The target was the negative regulator GrlR from Acinetobacter.

Target sequence: MKDGIYLLIFKSEEKDFGIGVLVVDDSKANGGDITYSYNGIIEENRLVLSLNKHNINIHSLFGDFGLLKINLSFHEDNQGYILHGNIENLQSVPLLVHAKLIGKVE

Starting binder sequence: SEEEEELIEMLERALIEQARGYEGDEAAFEAFLDWLQRLLSRARMPPRLRRSFRRAFRRVRRRARRIFEEMRQ

Predicted starting complex, target first:
């Protein structure tokens, strides 16, 4: 996944359900949305993110309630990437994310 | 570029819509925007793009303030 600033559009089979921002730099990924912060790494064609809830009591976290881990495979598309996979520790609900490149980073 | 501006406008609209999801918690939404702006400030980007983000966040804050005022009525 190329270094850059991305608009993430989280999609379900039924509808788009969220927007986030992701900054990719040197195989590290950091970002967030209104509910979660994202921290993770890129390994080959996979993006592994930890999502930490930062809403209510944003920095008061029990891992079990505010931590999600997702593992996404990705491929290049017109204006960015299509990412797909599932949420760890849940029965497989398909997760689809479109990453649209907003701008390049150093 | 035109594509760049369109994506920033899309982000702007999405952030405004998310303000409605904070159930009138204006302080929490402002803290989220502050956090997001700090995240973006760590990225090195062209001055033009940085200015565009700054303008977009100003518009979001202004519009969100009105939304929270309406929720209090």
């Amino acid at each position: 996944m190329k270094d850059g600033i991305y608009l993430l559009i989280f999609k379900s089979e039924e509808k788009d359900f969220g927007i986030g921002v992701l900054v990719v730099d040197d195989s590290k990924a950091n970002g967030g949305d209104i509910t979660y912060s994202y921290n993770g790494i890129i390994e080959e064609n996979r993006l592994v993110l930890s999502l930490n809830k930062h809403n209510i009591n944003i920095h008061s976290l029990f891992g079990d309630f505010g931590l999600l881990k997702i593992n996404l495979s990705f491929h290049e598309d017109n204006q960015g990437y299509i990412l797909h996979g599932n949420i760890e520790n849940l029965q497989s609900v398909p997760l689809l994310v479109h990453a649209k490149l907003i701008g390049k980073v150093e | 570029s035109e594509e760049e501006e369109e994506l920033i406008e899309m982000l702007e609209r999405a952030l405004i819509e998310q303000a409605r999801g904070y159930e009138g918690d204006e302080a929490a939404f402002e803290a989220f925007l502050d956090w997001l702006q700090r995240l973006l400030s760590r990225a090195r980007m062209p001055p033009r793009l940085r200015r565009s983000f700054r303008r977009a966040f100003r518009r979001v804050r202004r519009r969100a303030r009105r939304i929270f005022e309406e929720m209090r009525q």

All structures and effects on binding described here were computed, and none has been tested experimentally.

## Trial 1: F53P

F53P replaced a phenylalanine in the binder's third helix that lay against target I5 and I102. Following this mutation, predicted binding was greatly reduced, and the starting design remained the running best. The variant could not be placed reliably on the target. Proline removes the aromatic ring and lacks a backbone amide hydrogen, so it probably harmed both the packing and the helix.

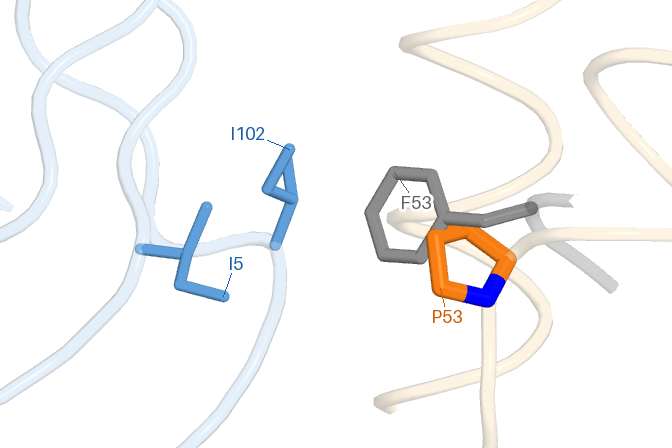
F53P beside target I5 and I102, with the old side chain gray, the new one orange and target residues blue. Each close-up shows one of several predicted models, with close polar atoms joined by dashes; the description keeps to bonds found in a majority of the models.

## Trial 2: L7A, M10F, L39I, L40F

Binder L7 touched target K100 and I102, and M10 touched the target's own L7. In helix 2, L39 covered target V23, N30 and G31, while L40 met target I5. As a variant of the running best, this quadruple mutant was a weaker predicted binder and was dropped. Its position on the target was uncertain. The side chains stayed nonpolar, suggesting a problem of shape.

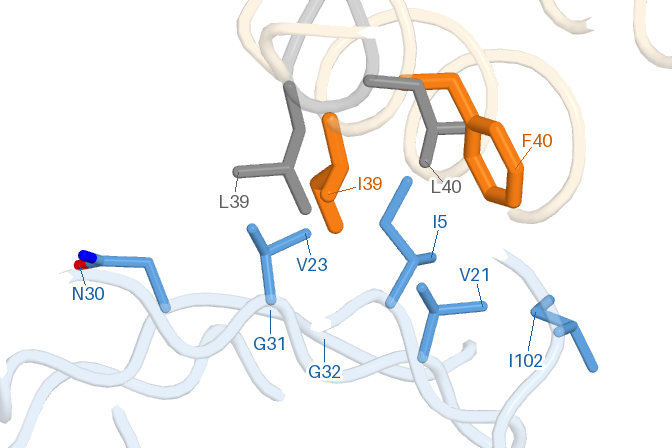
L39I and L40F with target I5, V21, V23, N30, G31, G32 and I102.

## Trial 3: Y22F, F32L

Binder loop residue Y22 rested on target I34 and hydrogen-bonded to its backbone, while F32 in helix 2 contacted target D33, I34 and H54. With both mutations, the binder was expected to bind less readily, and neither was kept. No dependable complex emerged. Losing the hydroxyl, the ring at 32, or both may have loosened the hold on this target loop.

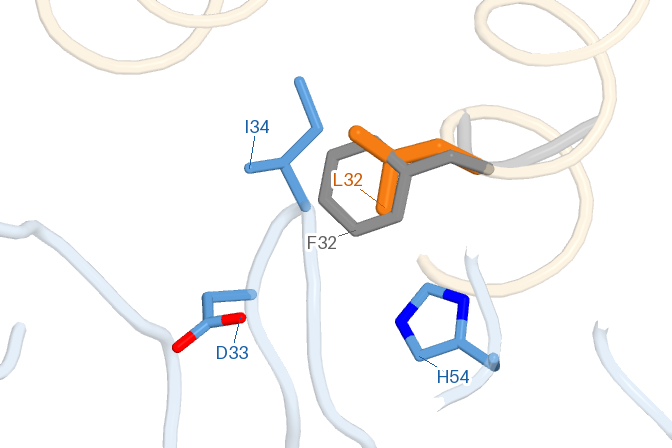
F32L overlaid on the earlier pose, with target D33, I34 and H54.

## Trial 4: M10F, Q18E, F32Y, L39K

Binder M10 contacted target L7, Q18 met target I34, and F32 lay over target D33, I34 and H54. Binder L39 covered target V23, N30 and G31. Following these mutations, predicted binding fell sharply, and the set was discarded. The binding mode was unresolved. A lysine charge against target valine and glycine is a plausible cause, although L39K was not tested alone.

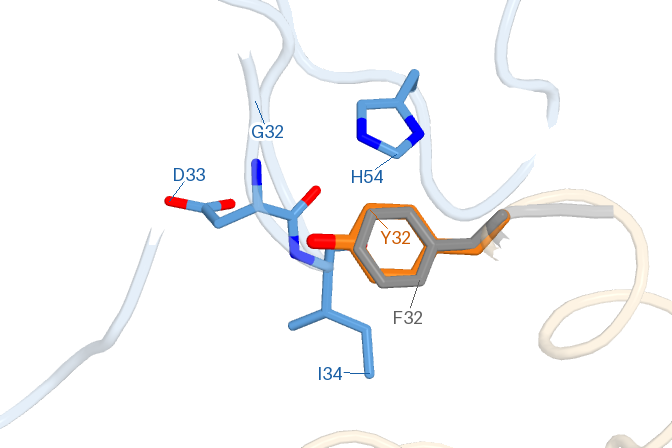
F32Y superimposed on the earlier pose, with target G32, D33, I34 and H54.

## Trial 5: Q18E, A43V, R44K, R59S

Binder Q18 touched target I34, and R59 made no consistent target contact. In the loop after helix 2, A43 sat against target I5, and R44 contacted target E106, sharing a hydrogen bond between backbones. This variant was a weaker predicted binder than the running best and was set aside. Its placement was unreliable, and the contacts did not identify the cause.

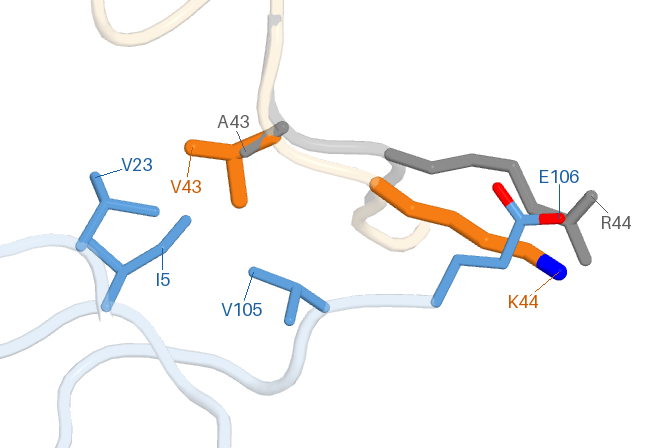
R44K and A43V laid over the earlier pose, with target I5, V23, V105 and E106.

## Trial 6: E4M, A14V, Q18A, F32W

In binder helix 1, E4 grazed target I102, A14 sat against target I19, and Q18 met target I34. Binder F32 contacted target D33, I34 and H54. Carrying these mutations, the binder was predicted to bind less readily, so the running best stood. No clear arrangement was found. Valine and tryptophan may have crowded sites that fitted smaller residues.

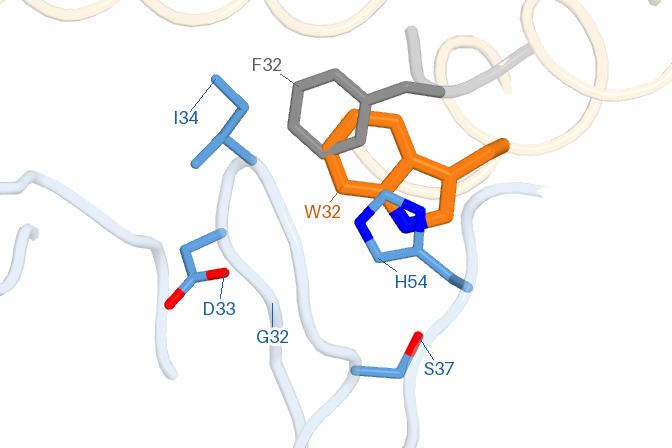
F32W with target G32, D33, I34, S37 and H54.

## Trial 7: F32L

This trial changed only binder F32, whose ring lay against target D33, I34 and H54. Following F32L, modelled binding was reduced, and the phenylalanine was retained. The complex was poorly defined. Leucine is hydrophobic but smaller and branched, so the result suggested that a flat aromatic face suited this loop better.

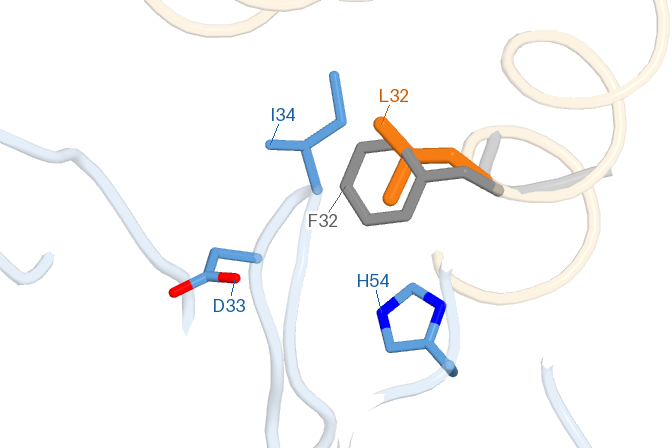
F32L placed on the earlier pose, next to target D33, I34 and H54.

## Trial 8: L7I, L11F, L49Y, F53D

Binder L7 contacted target K100 and I102, and L11 contacted target L7 and V21. In helix 3, L49 met target G103, and F53 met target I5 and I102. The mutant was a much weaker predicted binder than the running best and was discarded. It had no trustworthy docking position. Aspartate between two target isoleucines was probably costly, though the other mutations may have contributed.

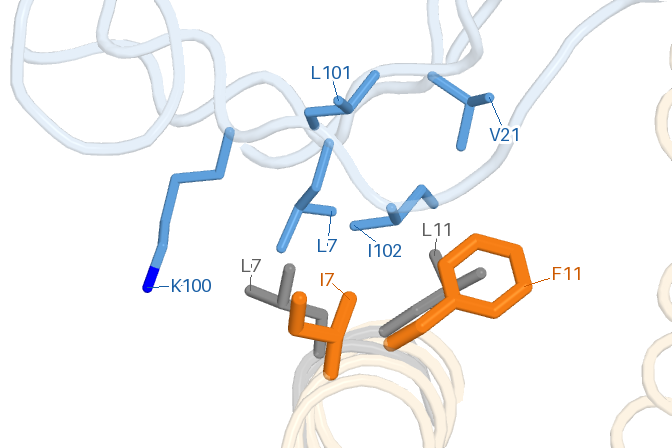
L7I and L11F with target L7, V21, K100, L101 and I102.

## Trial 9: A14V, Q18R, L49I, F53M

Binder A14 and Q18 touched target I19 and I34, respectively. Binder L49 touched target G103, and F53 touched target I5 and I102. With these mutations, the binder was expected to bind far less readily, and none was kept. Its orientation remained uncertain. Every replacement of F53 so far had accompanied a large predicted loss, consistent with a need for the ring, although only proline was tested alone.

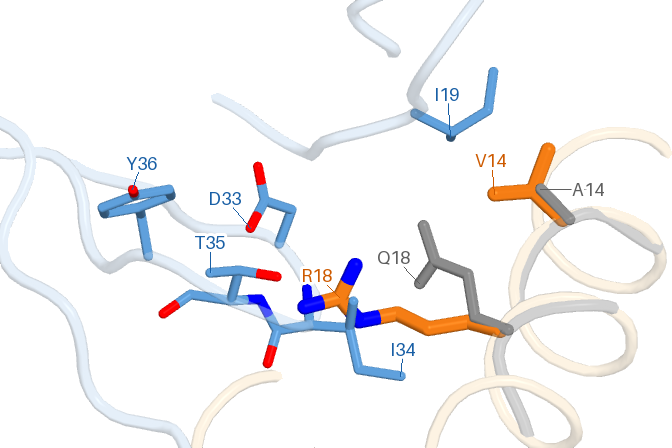
Q18R and A14V overlaid on the earlier pose, with target I19, D33, I34, T35 and Y36.

## Trial 10: Y22F

Y22F removed the hydroxyl from a binder residue that both rested on target I34 and hydrogen-bonded to its backbone. Following this mutation, predicted binding was reduced, and the tyrosine stayed. The model did not settle on a complex. Because the ring was preserved, the hydrogen bond probably helped secure the starting design to this loop.

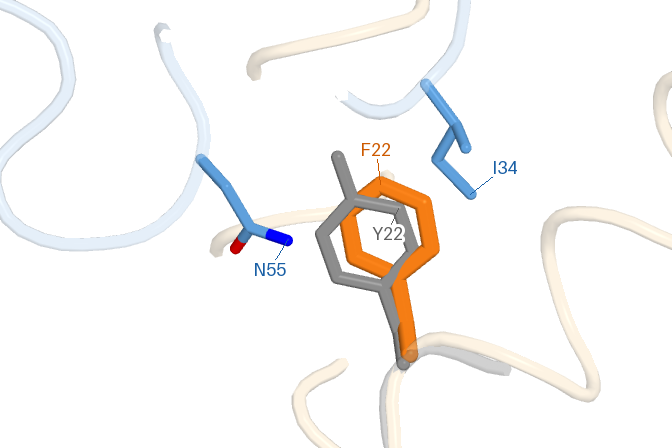
Y22F superimposed on the earlier pose, with target I34 and N55.

## Trial 11: E4I, F32Y

Binder E4 only brushed target I102, whereas F32 lay against target D33, I34 and H54. As a variant of the running best, the double mutant was a weaker predicted binder and was not adopted. Its contacts could not be assigned reliably, leaving the effects of the isoleucine and the added hydroxyl unexplained.

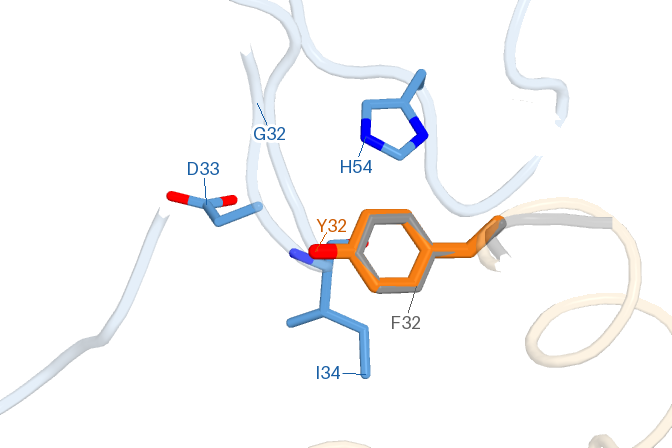
F32Y laid over the earlier pose, with target G32, D33, I34 and H54.

## Trial 12: Q18F

Q18F put an aromatic ring in binder helix 1, where glutamine had touched target I34. The binder was now predicted to bind far less readily, and the mutation was dropped. No well-defined binding mode resulted. Although the neighboring isoleucine is nonpolar, this position may have needed a slimmer, more flexible or more polar side chain.

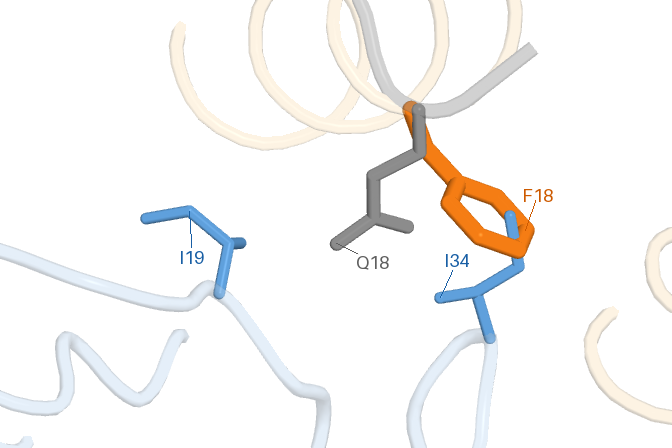
Q18F placed on the earlier pose, beside target I19 and I34.

## Trial 13: E4F, F29L

Binder E4 made marginal contact with target I102, and F29 in helix 2 had no persistent target partner. Following the two mutations, computed binding was reduced, and the starting design remained the running best. The variant's placement was ambiguous. Bulk at position 4 may have been unhelpful, or F29 may have supported the binder's own fold.

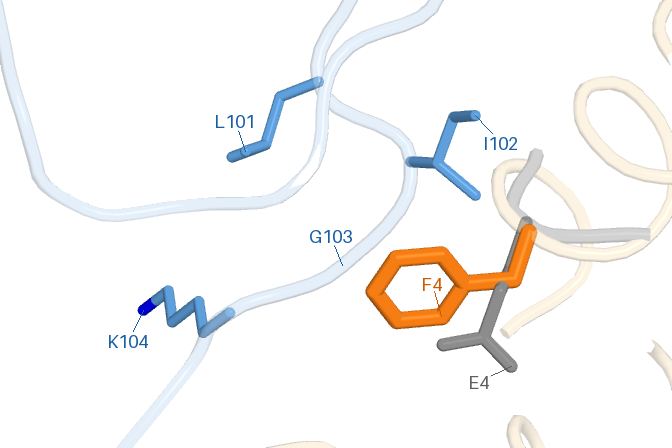
E4F overlaid on the earlier pose, with target L101, I102, G103 and K104.

## Trial 14: L7N

L7N placed a polar amide in binder helix 1, where leucine had contacted target K100 and I102. This variant was a much stronger predicted binder and became the running best.

Binder N7 still touched target I102 and now hydrogen-bonded to the backbone of target L101. Elsewhere, binder M10 reached target K100, R44 formed a salt bridge with target D25, and W35 took over the contact with target H54 from F32. Asparagine can satisfy exposed backbone groups on a strand, which leucine, alanine and isoleucine side chains cannot, and this bond probably helped fix the helix in place.

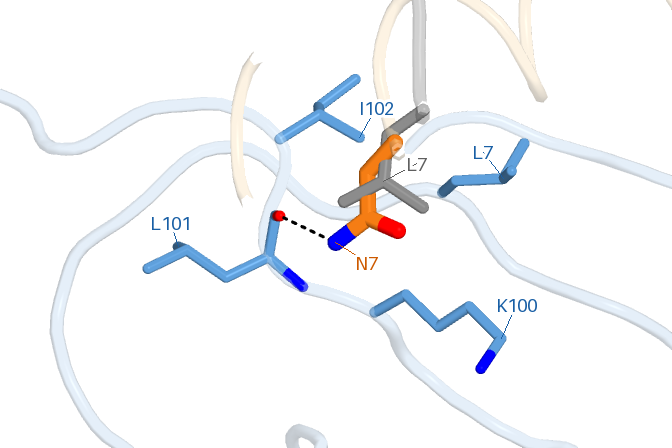
L7N with target L7, K100, L101 and I102.

## Trial 15: L11S, F32M

In the running best, binder L11 lay against target L7 and V21, and F32 against target D33 and I34. With both replaced, the binder was expected to bind far less readily, and the pair was rejected. The complex could not be modelled with confidence. A small polar serine probably left the hydrophobic strand surface poorly covered, adding to any cost of losing the ring.

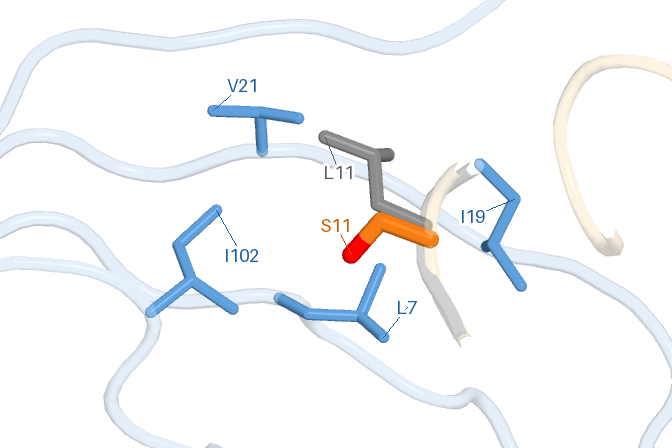
L11S superimposed on the earlier pose, with target L7, I19, V21 and I102.

## Trial 16: E3L, F32M

Binder E3 skimmed target N78 and Q79, while F32 contacted target D33 and I34. Following these mutations, predicted binding was reduced, and neither was carried forward.

Binder L3 made no lasting contact, and M32 touched target I34 and I56 but not D33. Binder E4 gained contact with target G103 and a hydrogen bond to the K104 backbone. Methionine may have fitted the loop less well than a ring. The milder loss than in trial 15 pointed to L11S as an additional burden there.

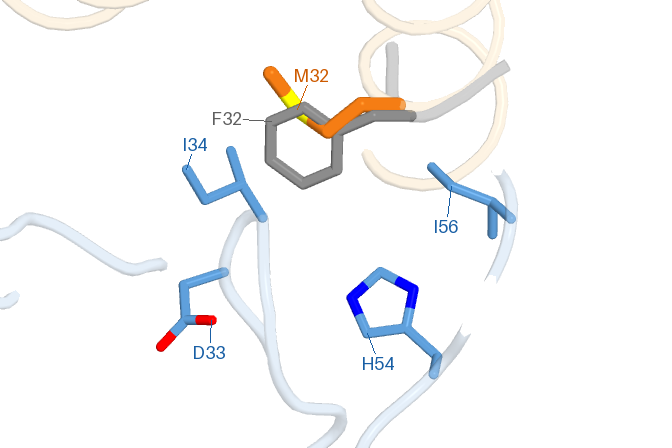
F32M with target D33, I34, H54 and I56.

## Trial 17: E4A, Q18E

In the running best, binder E4 rested on target I102, and Q18 on target I19 and I34. The double mutant was a stronger predicted binder and became the running best, retaining N7.

Binder A4 only grazed target I102, E18 kept just the contact with target I19, and R44 gained one with target V105. These contacts did not readily explain the gain. Alanine may have stabilized the helix or removed a charge from beside an isoleucine, but neither mutation was isolated.

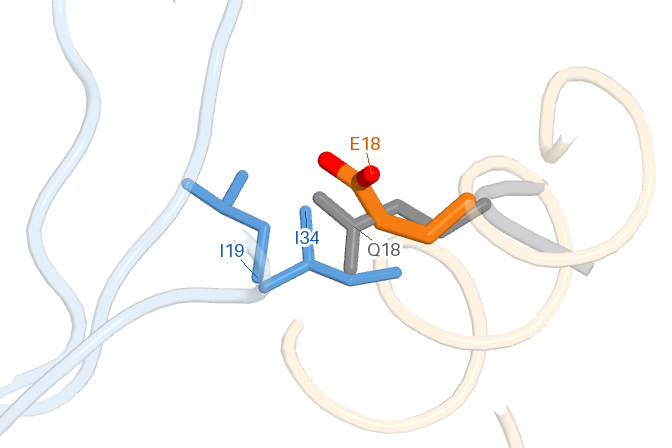
Q18E with target I19 and I34.

## Trial 18: Y22F, F32Y, M45S, L49T

Binder Y22 now touched target I34 without its earlier hydrogen bond, and F32 contacted target D33 and I34. Binder loop residue M45 met target I5, and L49 met target G103. With these mutations, the binder was predicted to bind more readily, and all four were kept.

Binder F22 still touched target I34. Y32 preserved the ring's contacts and hydrogen-bonded to the target I34 backbone, while S45 bonded to the target K104 backbone. T49 only brushed target I102, G103 and K104. Binder A4 and I8 gained packing on target I102, and N7 shifted from I102 to K100. Binder L11 lost target V21, and R44 lost target V105.

The new hydrogen bonds may explain the gain, though no mutation could be credited alone. Y22F, unfavorable in trial 10, was perhaps tolerated because that hydroxyl was no longer bonded to the target.

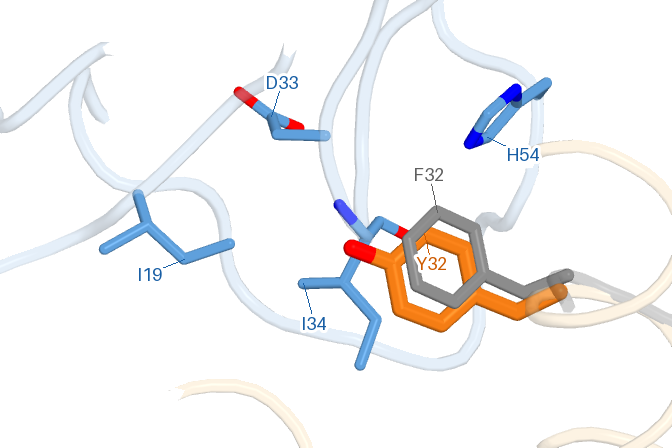
F32Y with target I19, D33, I34 and H54.

## Final design and target preferences

The overall best design came from trial 18 and carried E4A, L7N, Q18E, Y22F, F32Y, M45S and L49T. It had a confidently modelled interface and far better predicted binding than the start.

Final binder sequence: SEEAEENIEMLERALIEEARGFEGDEAAFEAYLDWLQRLLSRARSPPRTRRSFRRAFRRVRRRARRIFEEMRQ

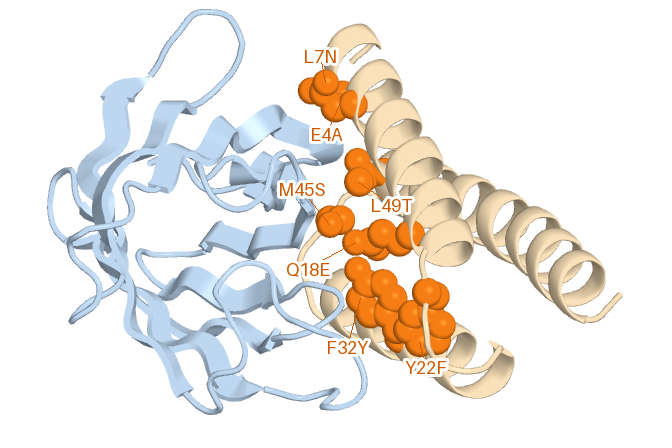
The final complex, with the target pale blue, the binder pale orange and side chains differing from the start shown as orange spheres.

The predictions favored nonpolar coverage of the target's strands at I5, L7, I19, V21, V23 and I102. Binder I8, M10, L11, L36, L39 and F53 supplied it, with small alanines at 4, 14 and 43 and W35 over target G31 and G32. Around this patch, they favored hydrogen bonds to target backbone: asparagine at binder 7 to L101, the best-supported gain, and, less certainly, tyrosine at 32 to I34 and serine at 45 to K104. Binder R44 added a salt bridge to target D25 and bonds to the target E106 backbone.

The predictions argued against proline at binder 53, phenylalanine at 18 and loss of the aromatic ring at 32. Evidence from combined mutations also discouraged charge at 39 or 53, serine at 11 and large hydrophobic residues at 4.